The target was a bacterial DUF1214 domain-containing protein, with this sequence: MFENRPTETQYFYTDNDASGTQMSGGESYEITFAPGQEPPVDGFWSLTLYNDKHLFHANELKRYSLGTKNKDLKRNPDGSLTLYAGAKSPGSDKEANWLPAPDGTFSLYIRAYWGKEPILDGSWQPPSIKRRA

The starting antibody Fv, numbered sequentially along each chain, was: VH: EVQLQESGPSLVKPSQTLSLTCSVTGDLIKYKNWSWIRKFPGNKLEYMGYILSGGSKVYHPSLKSRISITRDTSKNQYYLQLNSVTTEDTATYYCASLDGDVWGAGTTVTVSS VL: DIVLTQSPATLSVTPGDSVSLSCRASQSVDDELHWYQQKSHESPRLLIKYASTLVSGIPSRFSGSGSGTDFTLSINSVETEDFGMYFCQQSIGLIPTFGGGTKLEIK

Computed backbone of the complex, before any changes:
Amino acid sequence: MFENRPTETQYFYTDNDASGTQMSGGESYEITFAPGQEPPVDGFWSLTLYNDKHLFHANELKRYSLGTKNKDLKRNPDGSLTLYAGAKSPGSDKEANWLPAPDGTFSLYIRAYWGKEPILDGSWQPPSIKRRA
Amino acid sequence: EVQLQESGPSLVKPSQTLSLTCSVTGDLIKYKNWSWIRKFPGNKLEYMGYILSGGSKVYHPSLKSRISITRDTSKNQYYLQLNSVTTEDTATYYCASLDGDVWGAGTTVTVSS
Amino acid sequence: DIVLTQSPATLSVTPGDSVSLSCRASQSVDDELHWYQQKSHESPRLLIKYASTLVSGIPSRFSGSGSGTDFTLSINSVETEDFGMYFCQQSIGLIPTFGGGTKLEIK
Repeated sequence: MFENRPTETQYFYTDNDASGTQMSGGESYEITFAPGQEPPVDGFWSLTLYNDKHLFHANELKRYSLGTKNKDLKRNPDGSLTLYAGAKSPGSDKEANWLPAPDGTFSLYIRAYWGKEPILDGSWQPPSIKRRA
Repeated sequence: EVQLQESGPSLVKPSQTLSLTCSVTGDLIKYKNWSWIRKFPGNKLEYMGYILSGGSKVYHPSLKSRISITRDTSKNQYYLQLNSVTTEDTATYYCASLDGDVWGAGTTVTVSS
Repeated sequence: DIVLTQSPATLSVTPGDSVSLSCRASQSVDDELHWYQQKSHESPRLLIKYASTLVSGIPSRFSGSGSGTDFTLSINSVETEDFGMYFCQQSIGLIPTFGGGTKLEIK
């Protein structure tokens, strides 16, 4: 008997950067998906930022997430994708890839809709979050 | 078929710790996301928190100082611990899949001296 | 906080009537709005996910509509087993929240 896999959303959550330190918008962060390592989905994926009250952070870009539905994301020459989180802009050339954060603590949340097998079996994991110096 | 069953005390004294177990059959908890939800007298439902397949935990802000959700994948169980309970924690407690497809039968916990 | 306001609080109907239950969100939840039924002495049962997707095994007399802030659960030709509480729930926030519920009762 062959069954179709049910449609599922899978979730990945963190408060912390790669060093285990809680993220705060006073610092700047990079989330880099290696070439071919964006979340493997048949649907779409998003990286969403939540403030310390677990709500969206209001900002002038009215941007609350970045992912598949953002058509102006810029990929690096090697095919990797770097997203930026922080209260300060990472520069005008990176603004399309910037997810504005509050000055205080925040969390990042990946939703992966209609995940392919690596999402379903856990072999794909999000990249660590690098704090910029 | 996937089945969830809550177990634990039905009566807890104020200031004590409430500990509940959700036993899951018919699926492996390691690959799914699991939640604790409670229903107060008066039919108000509250999402207490959840544990993701990767082990990350998300808690309601009002409970963060006193809640813990953990799991034991070898026993296929996940747990609720709620510290420093008061009579306001009297509720029916449910374990459920995060997507809400499957719920336990619920267990009523009364907090009273 | 994303507050979900359900109306009416109570809806008294005769079996065979068609009804609509409202859920209004304090801010947009896109389509991440779900509907549950809870009968006396039972656990909640998911009816509709993502505003309009009928869950497998739920009778086709149930349907959902809406997006953003205004959502409706419709029951076409209410049956006696349909009486009970109905809750909406949003999942766009980091912690889901529930509406206060609508009691569907026999007139």

None of these antibodies was made or tested, and all structures and binding effects are computed predictions.

Our first candidate was heavy Asp99Glu/Asp101Tyr, in CDR-H3. Heavy Asp99 only grazed target Tyr11, and heavy Asp101 had no lasting contact. The pair was predicted to improve binding and became the incumbent, the design on which further substitutions were made. Heavy Glu99 now hydrogen-bonded to target Tyr11, while heavy Tyr101 found no partner. Glutamate's extra reach probably helped, though the two changes were not separated.

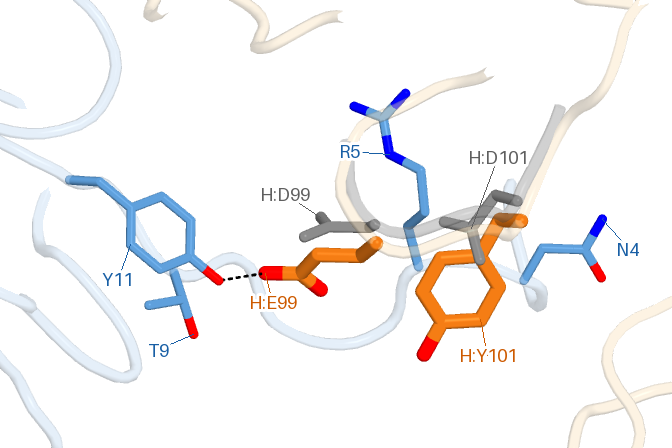
Heavy Asp99Glu/Asp101Tyr, with old side chains in gray, new ones in orange, and target Asn4, Arg5, Thr9 and Tyr11 in blue. Throughout, dashed lines are the polar contacts of just the one model drawn; the text follows the consensus of the predictions, so the two can differ.

Next came light Leu94Tyr, in CDR-L3, where the leucine nestled against target Tyr13, Tyr50, His54 and Tyr109. This was predicted to impair binding severely. The tyrosine lost target Tyr109, the antibody shifted, and heavy Tyr31 let go of target Gln10 and Asp121. A long, rigid ring apparently fitted this aromatic cluster less well than leucine.

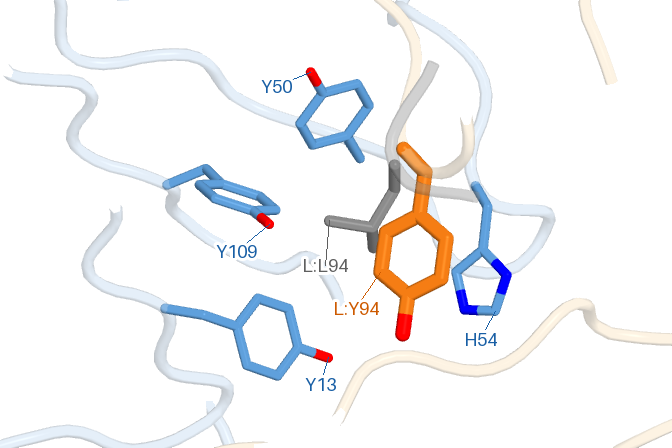
Light Leu94Tyr among target Tyr13, Tyr50, His54 and Tyr109.

Heavy Asn33Ser/light Gly93Ser changed both chains. Heavy Asn33, in CDR-H1, hydrogen-bonded to target Gln10 and leaned on Tyr11, while light Gly93, in CDR-L3, skimmed target Tyr50 and Arg111. The prediction was impaired binding. Both serines made only glancing contacts, and heavy position 33 lost its hydrogen bond. Serine may have been too short there, although either change could have contributed.

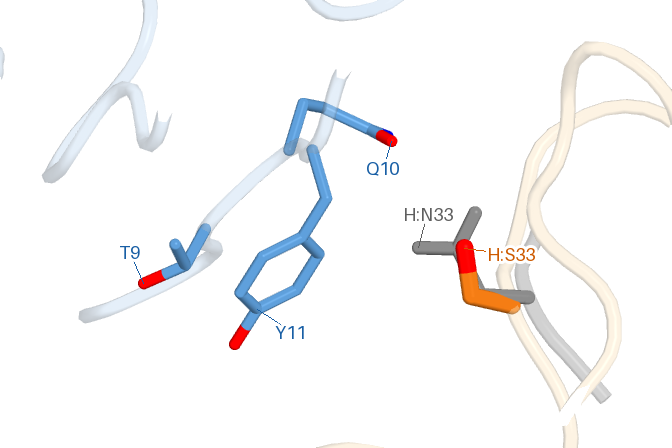
Heavy Asn33Ser beside target Thr9, Gln10 and Tyr11.

Light Leu94Trp took us back to the leucine in the target's aromatic cluster. It was predicted to impair binding. Tryptophan kept leucine's partners and even hydrogen-bonded to target His54, but heavy Leu52 left target Phe12, and heavy Ser56 lost its bond to the backbone of target Tyr13. Accommodating the bulk seems to have disturbed CDR-H2.

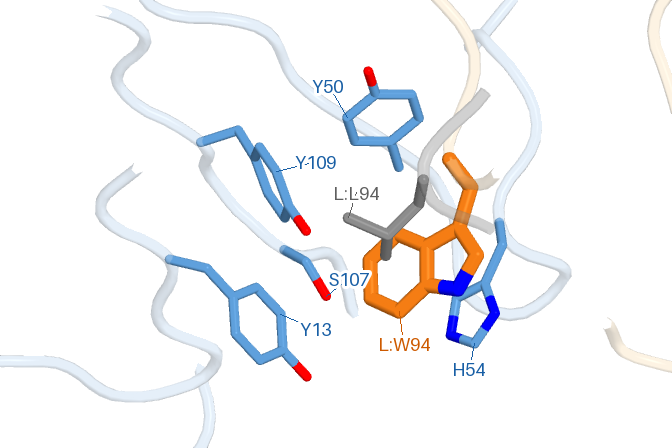
Light Leu94Trp with target Tyr13, Tyr50, His54 and Tyr109.

Another candidate combined heavy Asp27Trp/Tyr31Lys/Asn33Trp with light Gln27Trp, in CDR-L1. Heavy Asp27 formed a salt bridge with target Arg5, heavy Tyr31 engaged target Gln10 and Asp121, and heavy Asn33 held target Gln10 and Tyr11. Light Gln27 brushed target Leu55. Together, the substitutions were predicted to impair binding. Every tryptophan found target surface to lie against, but the salt bridge vanished, heavy Lys31 held nothing, and CDR-H2 loosened again. The added packing presumably could not repay those losses.

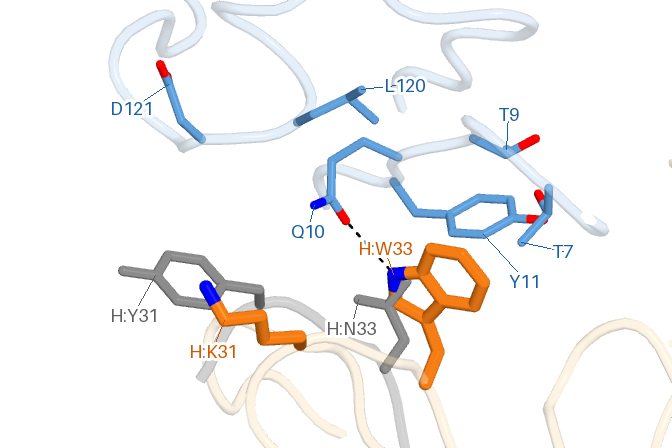
Heavy Tyr31Lys/Asn33Trp near target Thr7, Thr9, Gln10, Tyr11 and Asp121.

Heavy Gly54Asn/Tyr101Asp altered CDR-H2 and restored an original CDR-H3 aspartate. Neither outgoing residue touched the target consistently. Binding was predicted to be impaired. Heavy Asn54 just reached target Phe12 and Gln125, and heavy Asp101 stayed free, so the contacts offered little explanation.

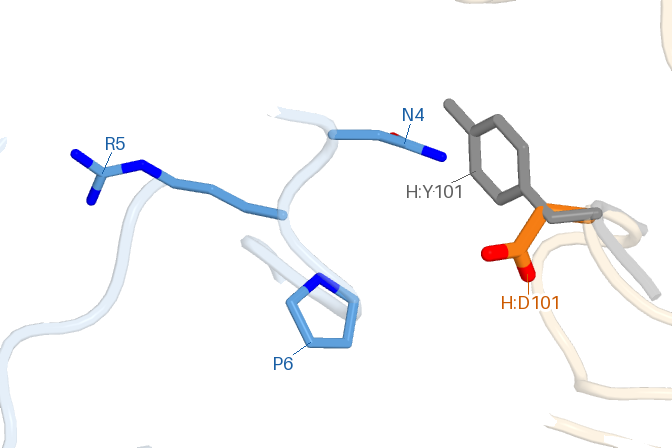
Heavy Tyr101Asp near target Asn4, Arg5 and Pro6.

Light Gly93Leu replaced the glycine that skimmed target Tyr50 and Arg111. This substitution was predicted to improve binding, and it joined the incumbent. Leucine settled against target Leu55 and Phe56, and the backbone of heavy Tyr59 gained a hydrogen bond to target His54. The likely benefit was covering a hydrophobic patch that glycine, lacking a side chain, could not reach.

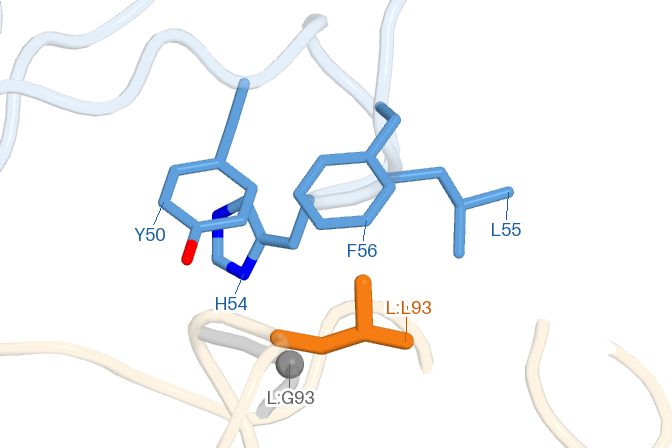
Light Gly93Leu beside target Tyr50, His54, Leu55 and Phe56.

Heavy Tyr59Leu/light Leu94Tyr changed that new CDR-H2 partner of target His54, along with the leucine in the aromatic cluster. A large impairment of binding was predicted. Light Tyr94 kept the cluster and added a backbone hydrogen bond to target Tyr50, but heavy Leu59 disengaged and heavy Glu99 lost target Tyr11. Given its earlier result alone, light Tyr94 was the stronger suspect.

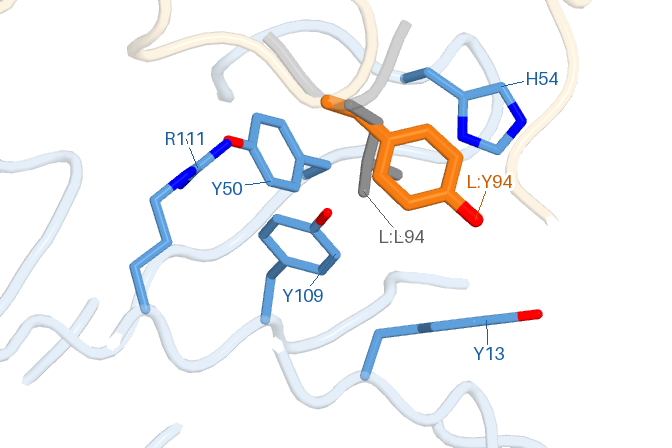
Light Leu94Tyr with target Tyr13, Tyr50, His54, Tyr109 and Arg111.

Heavy Glu99Ser/light Leu94Val shortened both the glutamate bonded to target Tyr11 and the same cluster-bound leucine. These were predicted to impair binding greatly. Heavy Ser99 bonded to target Glu8 instead, and light Val94 no longer touched target Tyr13. Both may have lacked the reach for their old partners.

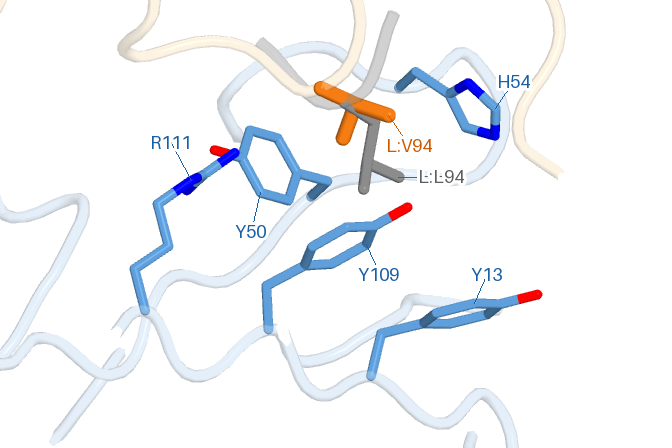
Light Leu94Val among target Tyr13, Tyr50, His54 and Tyr109.

Light Thr53Met changed a CDR-L2 residue with no persistent target contact. Predicted binding stayed about level, and the incumbent stood. Methionine merely brushed target Trp114, probably too lightly to matter.

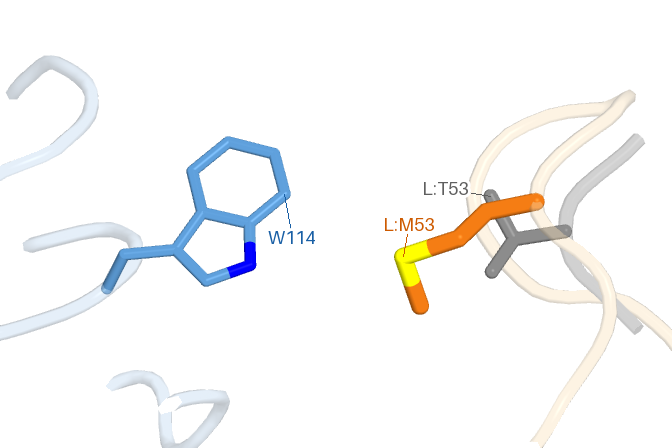
Light Thr53Met near target Trp114.

Then came heavy Asn33Gln/light Asp31Ser. The asparagine hydrogen-bonded to target Gln10, while the aspartate, in CDR-L1, had no regular partner. This candidate was predicted to leave binding essentially unchanged and was set aside. Heavy Gln33 lay against target Gln10 and Tyr11 and bonded to the target backbone at Thr9 and Tyr11, while light Ser31 stayed free. It looked like an even exchange of polar contacts.

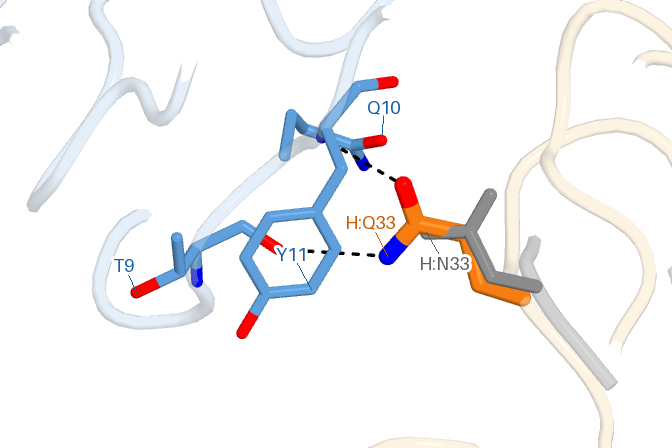
Heavy Asn33Gln beside target Thr9, Gln10 and Tyr11.

In CDR-H2, heavy Tyr50Phe/Ser56Tyr replaced a tyrosine hydrogen-bonded to target Tyr109 and a serine bonded to the backbone of target Tyr13. The pair was predicted to impair binding. Heavy Phe50, lacking the hydroxyl, lost its hold, and heavy Tyr56 touched target Tyr13 without the bond. Well-placed hydroxyls seemed to matter, though their separate worth remained unknown.

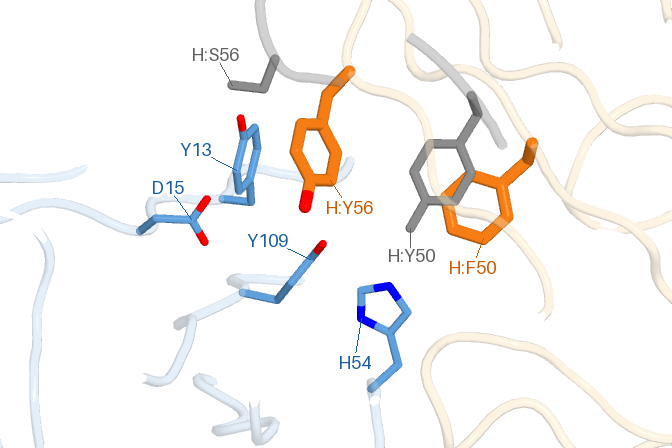
Heavy Tyr50Phe/Ser56Tyr with target Tyr13, Asp15, His54 and Tyr109.

The next candidate joined heavy Tyr31Leu/Tyr50Arg/Glu99Pro to light Tyr50Asn, in CDR-L2. Heavy Tyr31 by now only grazed target Gln10, while heavy Tyr50, heavy Glu99 and light Tyr50 hydrogen-bonded to target Tyr109, Tyr11 and Thr9, respectively. Binding was predicted to be sharply impaired. The antibody moved: heavy Arg50 bonded to target Tyr11, light Asn50 bonded to target Tyr113, and heavy Pro99 rested on target Thr9 and Tyr113. The new arrangement apparently could not replace the old bonds, but no single substitution could be blamed.

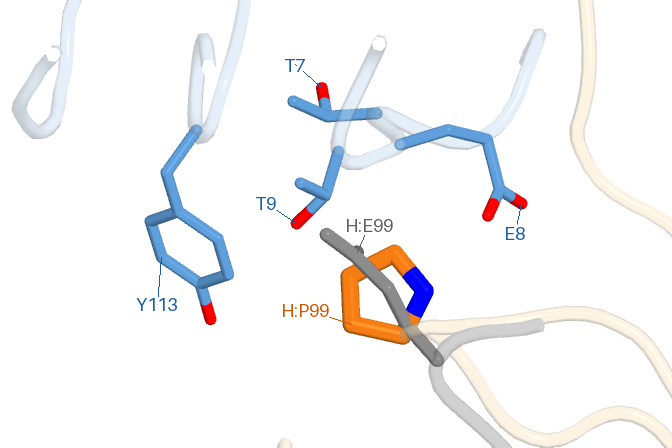
Heavy Glu99Pro near target Thr7, Glu8, Thr9 and Tyr113, with the old binder overlaid on the new pose.

Heavy Glu99Val/light Ile92Tyr followed. The glutamate bonded to target Tyr11, close to the like charge of target Glu8. The isoleucine, in CDR-L3, lay on target Phe56 and used its backbone to bond to target Tyr50 and Arg111. This was predicted to impair binding strongly. Heavy Val99 scarcely reached target Tyr11, and light Tyr92 lost the bond to target Arg111. Those losses probably outweighed any relief of charge repulsion.

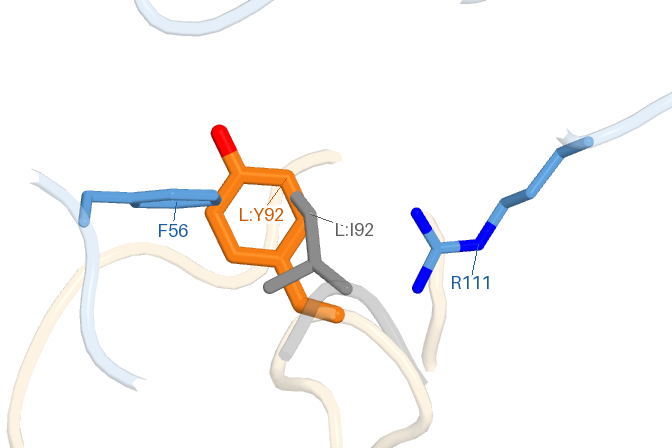
Light Ile92Tyr beside target Phe56 and Arg111.

Heavy Asn33Gln then appeared with light Asp30Glu/Asp31Ser/Thr53Met. Of the outgoing residues, only heavy Asn33 had a stable partner, target Gln10. The combination was predicted to improve binding and became the incumbent. Heavy Gln33 again bonded to the target backbone at Thr9 and Tyr11, and heavy Glu99 gained packing against target Glu8, but none of the new light residues engaged the target. Only light Asp30Glu had not already appeared in a neutral candidate. It or the combination may have mattered, and the contacts did not settle which.

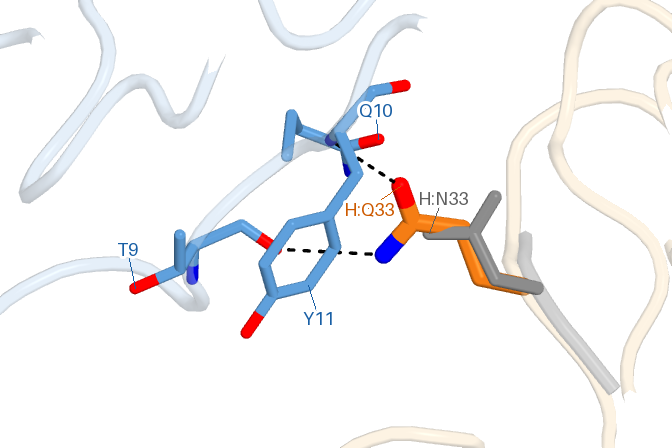
Heavy Asn33Gln with target Thr9, Gln10 and Tyr11.

Light Ser56Gln altered a CDR-L2 serine in faint contact with target Arg5. Little change in binding was predicted, so serine stayed. Glutamine found no lasting partner, suggesting that this position contributed little.

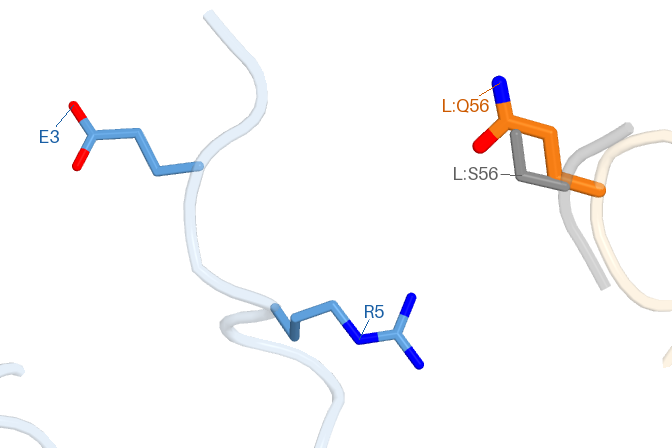
Light Ser56Gln near target Glu3 and Arg5.

Light Glu32Tyr replaced a CDR-L1 glutamate that hydrogen-bonded to target Tyr113. It was predicted to impair binding. The tyrosine only grazed target Phe44, and heavy Tyr101 lost a contact it had acquired with target Glu8. Removing the carboxylate, a good acceptor for a tyrosine hydroxyl, was the likely cost.

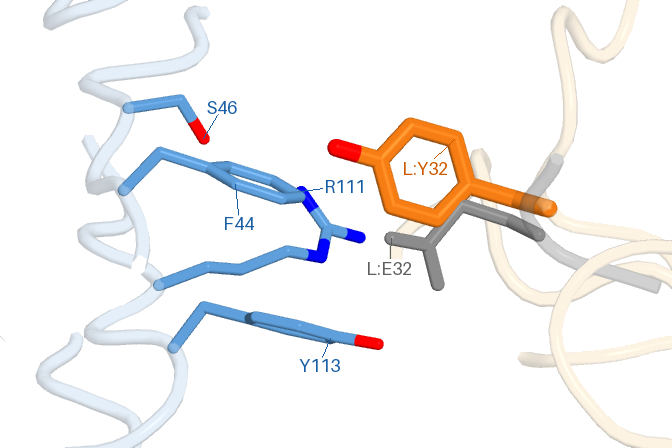
Light Glu32Tyr among target Phe44, Ser46, Arg111 and Tyr113.

The best design therefore carried heavy Asn33Gln/Asp99Glu/Asp101Tyr and light Asp30Glu/Asp31Ser/Thr53Met/Gly93Leu. It was predicted to bind far better than the starting antibody, with a confidently modelled interface.

Its sequence was: VH: EVQLQESGPSLVKPSQTLSLTCSVTGDLIKYKQWSWIRKFPGNKLEYMGYILSGGSKVYHPSLKSRISITRDTSKNQYYLQLNSVTTEDTATYYCASLEGYVWGAGTTVTVSS VL: DIVLTQSPATLSVTPGDSVSLSCRASQSVESELHWYQQKSHESPRLLIKYASMLVSGIPSRFSGSGSGTDFTLSINSVETEDFGMYFCQQSILLIPTFGGGTKLEIK

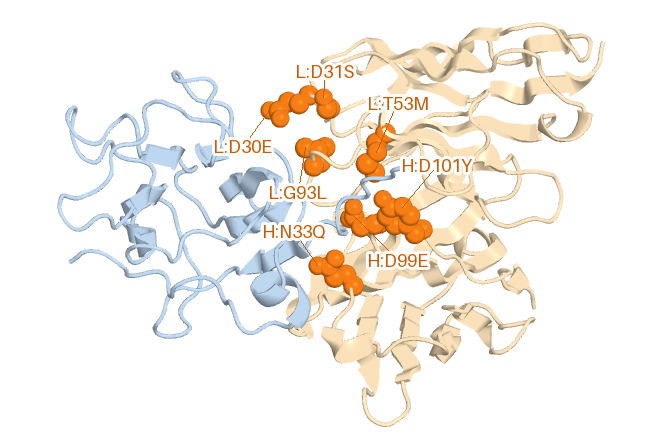
The whole final complex, with the target pale blue, the binder pale orange, and side chains that differ from the start as orange spheres.

So what did this target want? In CDR-L3, the predictions favored medium-sized aliphatic side chains: light Leu94 against target Tyr13, Tyr50, His54 and Tyr109, and light Leu93 over target Leu55 and Phe56. Beside them, light Ile92 also covered target Phe56, with its backbone bonded to target Tyr50 and Arg111.

Around that core, they favored polar groups with suitable reach. Light Glu32 to target Tyr113 was the clearest case. Heavy Glu99 to target Tyr11, heavy Tyr50 to target Tyr109, and heavy Ser56 and Gln33 to the target backbone fitted the pattern, although those positions were only ever changed in combination.

The predictions argued against aromatic rings at light position 94 and, less certainly, against valine there or shorter side chains at heavy position 99. They also disfavored trading an established hydrogen bond for bulk, since new contacts at one residue often came with losses elsewhere in the interface.